Designing a minibinder against Mortality factor 4-like protein 1

The target was Mortality factor 4-like protein 1: MNRVDVKVKIHEELKPWLVDDWDLITRQKQLFYLPAKKNVDSILEDNANYKNSQGNIDNKEFAINEVVAGIKEYFNVMLGTQLLYKFERQQYAEILADHPDVPRSQVYGAPHLLRLFVRIGAMLAYTPLDEKSLALLLNYLHDFLKYLAKNSAIQRL

The starting binder had this sequence: SSEEERRRLEEAIREPEQIMEEFLEIIKELEKGGDKDEADKVRGKMFRQLFYYLIYLGKLLEALRQ

Every structure and outcome I describe was predicted by computation, and none was measured in an experiment.

The first variant was F51L/R65K, in the binder's second helix. F51 nestled against the target's V67, G70, I71 and I120, while R65 sat near the like-charged target residue R119. I'd call this pair a heavy loser for predicted binding. L51 kept only G70 and I71, and K65 held no lasting contact. Leucine probably underfilled the hydrophobic pocket, although the two mutations weren't separated.

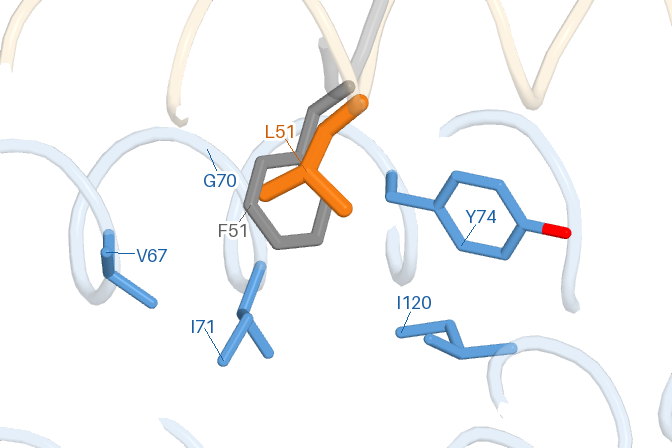
F51L, with the old side chain gray, the new one orange, and target residues including V67, I71 and I120 blue. Throughout, dashed lines are the polar contacts of just the one model drawn; the text counts only contacts that most of the models share.

Next came F47L/R48L, on the same helix. F47 touched the target's V67, S133 and L137, and R48 formed salt bridges with its E66 and E73. Against the target, this variant was predicted to perform far worse than the incumbent, still the starting design. L47 exchanged S133 for target L136, and both bridges vanished. Losing the ring, the charge or both could have been responsible.

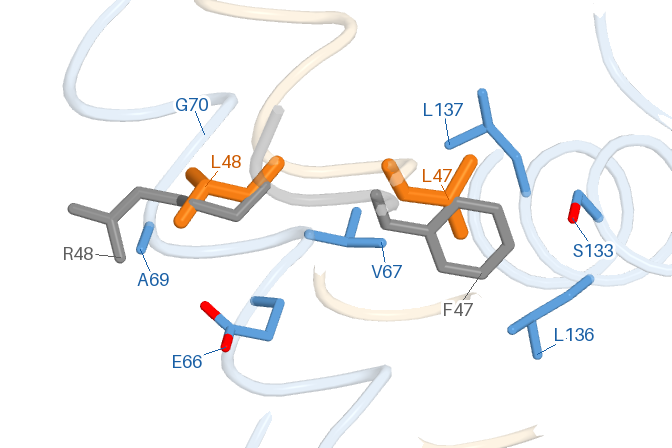
F47L/R48L near target residues E66, V67, S133 and L137.

K45E/Y52T also changed the second helix, where K45 leaned on target F62 and Y52 hydrogen-bonded to target E73. In the model, the pair rendered the binder less sticky. Neither new residue held a contact, and binder R48 lost its bridge to E73. Threonine was probably too short, and glutamate may have suited this acidic neighborhood poorly.

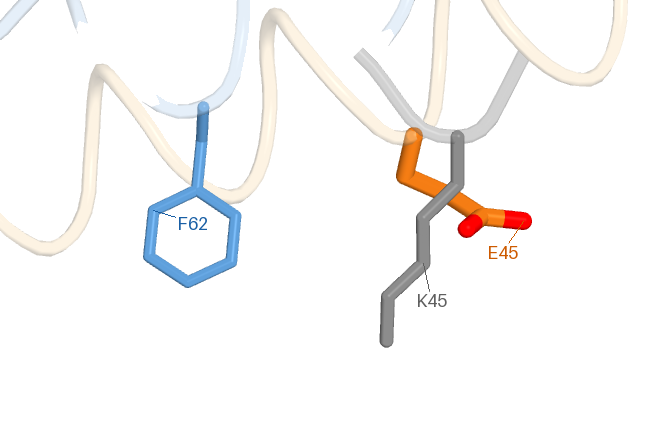
K45E beside target residue F62.

L24Y/D40T altered both helices. L24, in the first, touched target D130, and D40, in the second, touched target N59. I'd call this one a loser for computed binding. Both contacts survived and T40 added target K60, but binder M20 lost target L129 and binder L54 lost target I120. Those hydrophobic losses may have outweighed the gain.

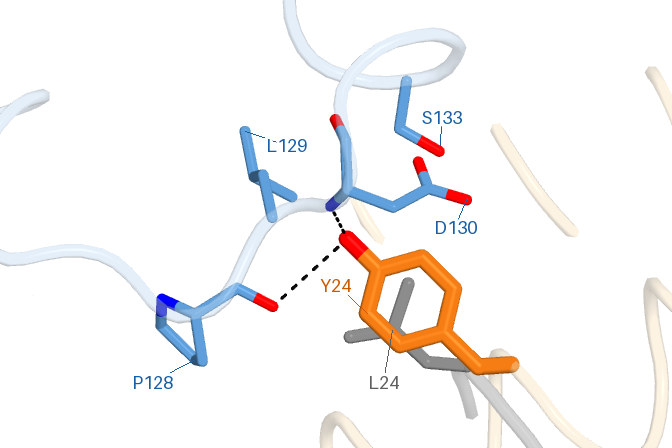
L24Y near target residues P128, L129 and D130.

L24I/R65K revisited the leucine beside target D130 and the arginine near target R119. This variant was predicted to perform on par with the incumbent, which stayed. I24 also reached target L129, while K65 preserved the pairing of like charges. Such mild chemistry probably changed little, which hinted that F51L had driven the first variant's loss.

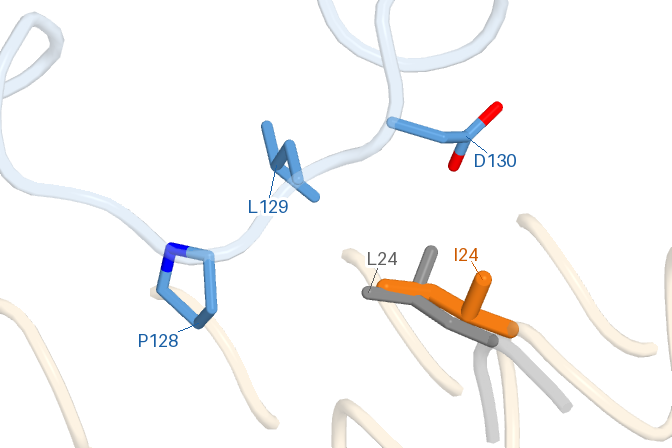
L24I beside target residues P128, L129 and D130.

Y53W replaced a second-helix tyrosine that hydrogen-bonded to the backbone of the target's Y126 and lay against its T127 and P128. In the model, this made the binder stickier, and it became the incumbent. W53 gave up the hydrogen bond but rested on all three loop residues, and binder L54 gained target L124. The broader ring probably covered the loop better.

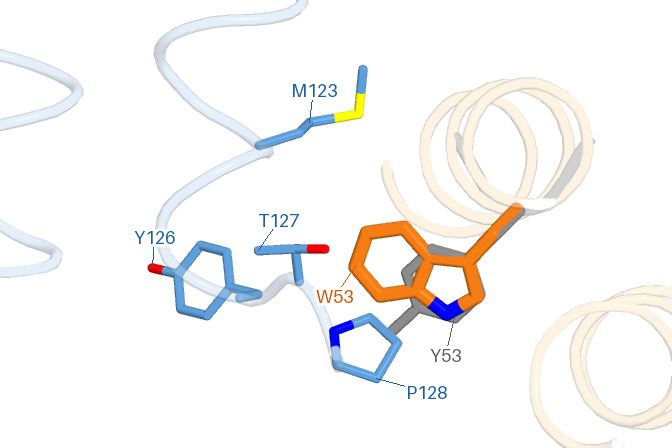
Y53W with target residues Y126, T127 and P128.

With W53 carried forward, E31Q/R48A changed two salt-bridging residues: first-helix E31, paired with target K132, and R48, paired with target E66 and E73. I'd call it a severe loser for predicted binding. The binder could no longer be placed reliably on the target, so I can't describe new contacts. Removing complementary charges at two sites was a plausible cause.

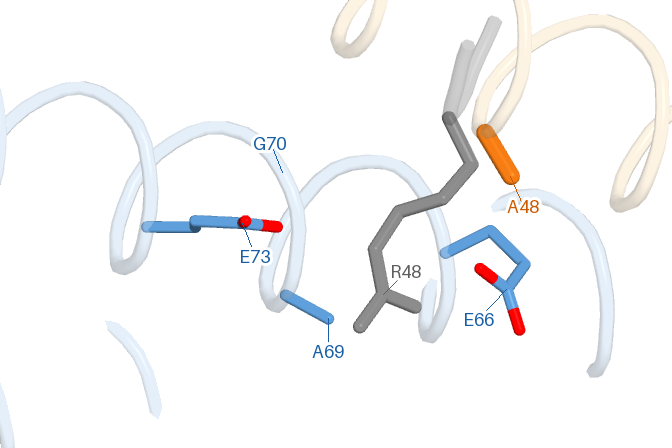
R48A near target residues E66, A69 and E73.

K36M replaced a second-helix lysine that had no persistent contact with the target. The variant performed worse than the incumbent in the prediction. Methionine found no partner either, and the only difference was that binder I55 now touched target E73. The contacts didn't explain this result.

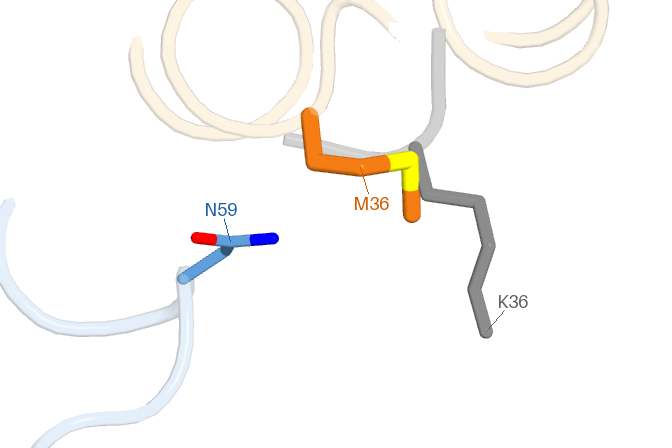
K36M with target residue N59.

L54M changed a second-helix leucine seated among the target's Y74, I120, M123 and L124. It left the modelled binder far less sticky. M54 retained only Y74 and M123, and the neighboring W53 lost target P128. Leucine's branched shape apparently fitted this pocket in a way that a flexible, unbranched chain did not.

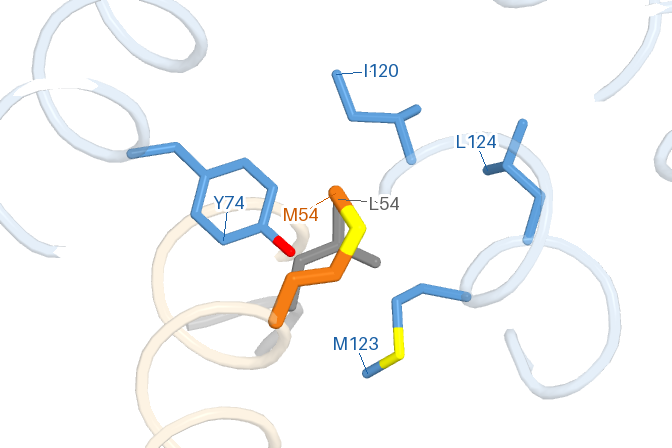
L54M among target residues Y74, I120, M123 and L124.

M46L made the reverse swap at a second-helix position touching target L129. I'd call it neutral for predicted binding, and it wasn't kept. Leucine maintained that contact, suggesting that either hydrophobic side chain could serve. Elsewhere, binder R48 and Y52 lost their polar links to target E73, and binder F51 lost target I120, without evident net cost.

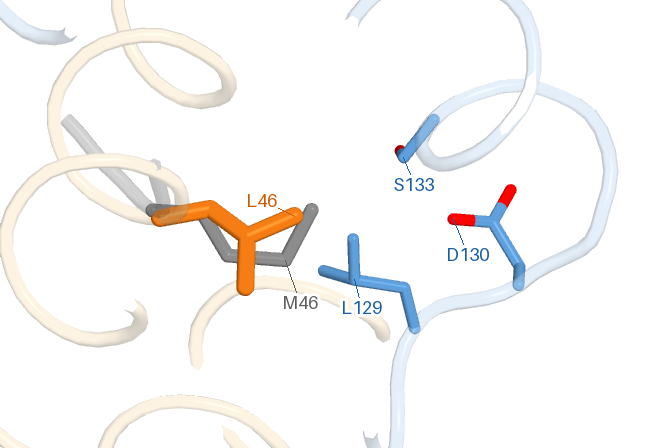
M46L near target residues L129, D130 and S133.

L24I then returned alone, at the first-helix position beside target D130. It was predicted to perform worse than the incumbent. I24 again added target L129, while binder R43, K45 and Y52 lost interactions with target L136, F62 and E73, respectively. Those losses may have mattered, but the earlier neutral variant differed at both positions 53 and 65, so the discrepancy remained unresolved.

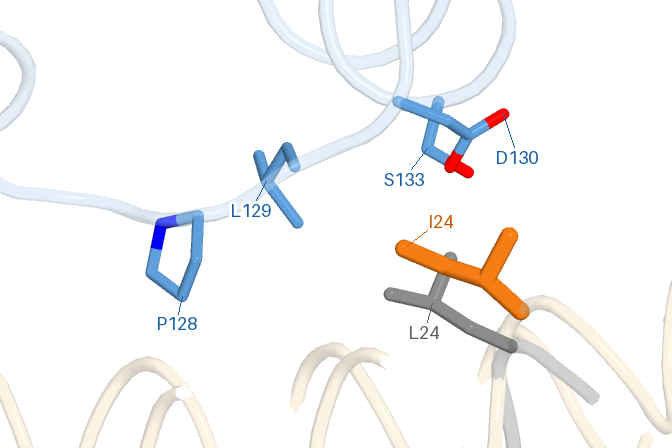
L24I with target residues L129, D130 and S133.

K45Y replaced the second-helix lysine lying against target F62. In the model, the binder became less sticky. Tyrosine still touched F62, while binder F47 gained target A63 and binder L54 lost target L124. Pairing two aromatic rings brought no apparent benefit, perhaps because the helix sat a little differently.

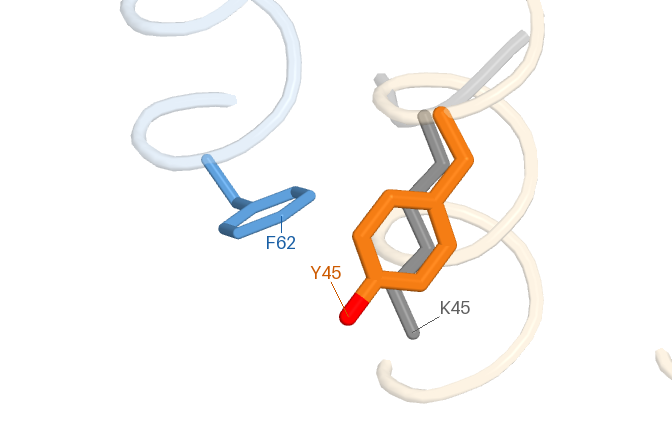
K45Y beside target residue F62.

G58E added a side chain to a second-helix glycine whose backbone hydrogen-bonded to target Q82. I'd call it a big loser for computed binding. E58 made a salt bridge with the target's R119, hydrogen-bonded to its Y74 and touched its M78 and M123. However, binder L54 lost target I120 and L124, and binder W53 lost target P128. The added bulk probably pried the helix from its hydrophobic seat, however attractive the new contacts looked.

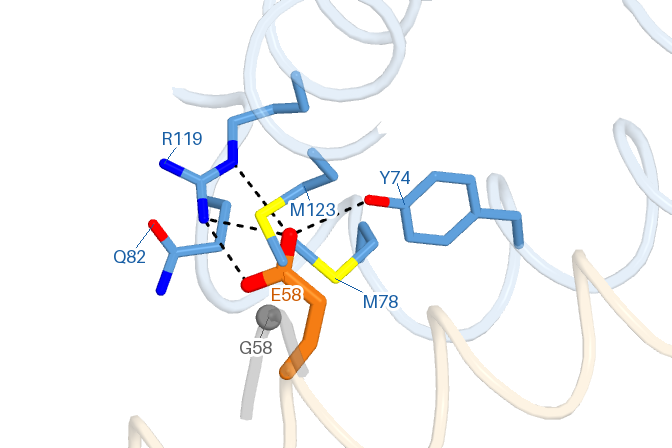
G58E among target residues Y74, M78, Q82, R119 and M123.

R48M changed only the arginine that bridged target E66 and E73. Its predicted performance fell below the incumbent's. Methionine settled against target A69 and G70 without either bridge, and binder Y52 lost its hydrogen bond to E73. Together with the leucine and alanine variants, this suggested that the acidic patch favored a positive charge.

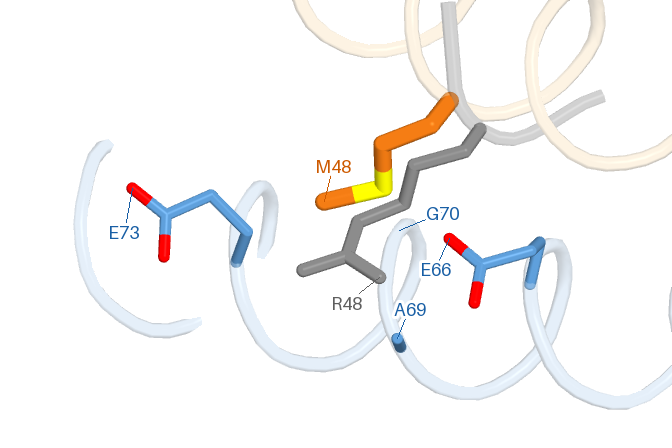
R48M near target residues E66, A69, G70 and E73.

F23Y/L50N combined a first-helix position lacking stable target contact with a second-helix leucine touching target L129. The pair rendered the modelled binder stickier, and this variant became the incumbent. N50 kept L129 and hydrogen-bonded to target T127, binder M20 regained L129, and Y23 remained unengaged. A polar partner for the loop was a plausible explanation, but neither mutation was tested alone.

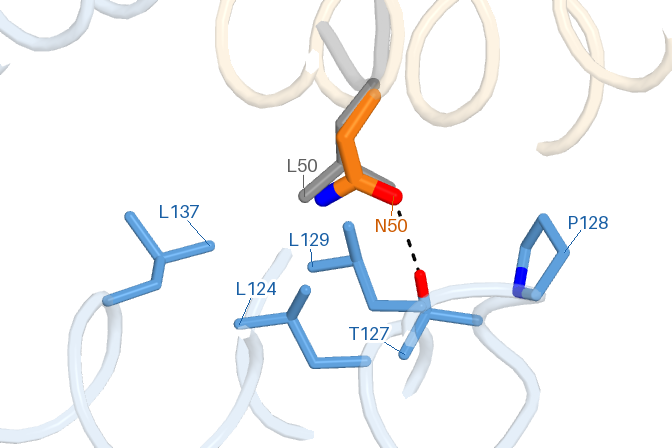
L50N with target residues T127, P128 and L129.

On that background, R43Y replaced a second-helix arginine that hydrogen-bonded to target S133, touched target L136 and sat near the positive target residue K132. I'd call it a loser for predicted binding. Y43 kept only L136, binder W53 lost target Y126 and T127, and binder G58 lost its bond to target Q82. Relieving the charge repulsion apparently didn't repay those losses.

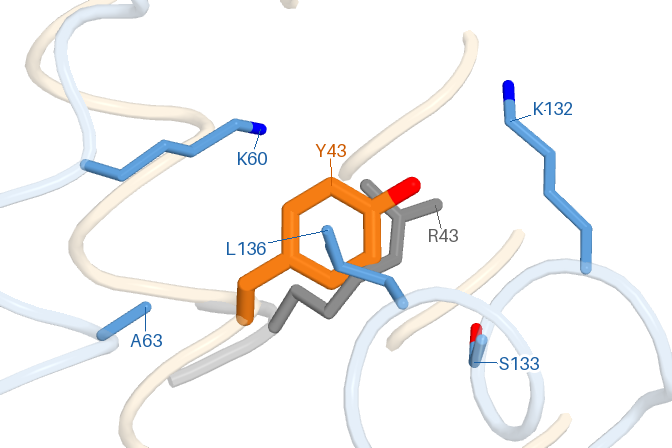
R43Y near target residues K132, S133 and L136.

The best design overall carried F23Y/L50N/Y53W and was predicted to bind far better than the start, with a confidently modelled interface: SSEEERRRLEEAIREPEQIMEEYLEIIKELEKGGDKDEADKVRGKMFRQNFYWLIYLGKLLEALRQ

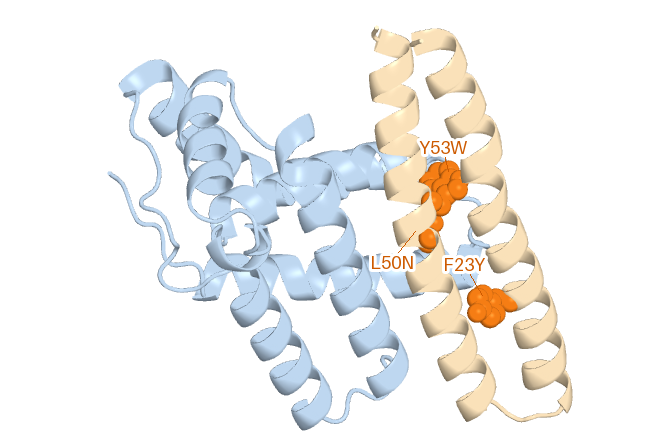
The final complex, with the target pale blue, the binder pale orange and the F23Y/L50N/Y53W side chains as orange spheres.

So what did this target want? The predictions favored a hydrophobic face on the binder's second helix, with phenylalanines at 47 and 51 and a branched leucine at 54, the last being the only one tested alone. Along the target's Y126 to L129 loop, they favored a broad tryptophan at binder position 53 and, in company with Y23, a hydrogen-bonding asparagine at 50, while 46 accepted methionine or leucine. Around that core, they preferred binder R48 facing target E66 and E73, and binder R43 facing target S133. Binder E31 and Y52 also looked worth keeping, though both changed only in pairs.

The predictions argued against adding bulk at binder G58, neutralizing R48, or putting tyrosine at 43 or 45, and the substitutions at 24 and 36 offered no gain. Above all, they disfavored new contacts that came at the expense of the existing hydrophobic fit.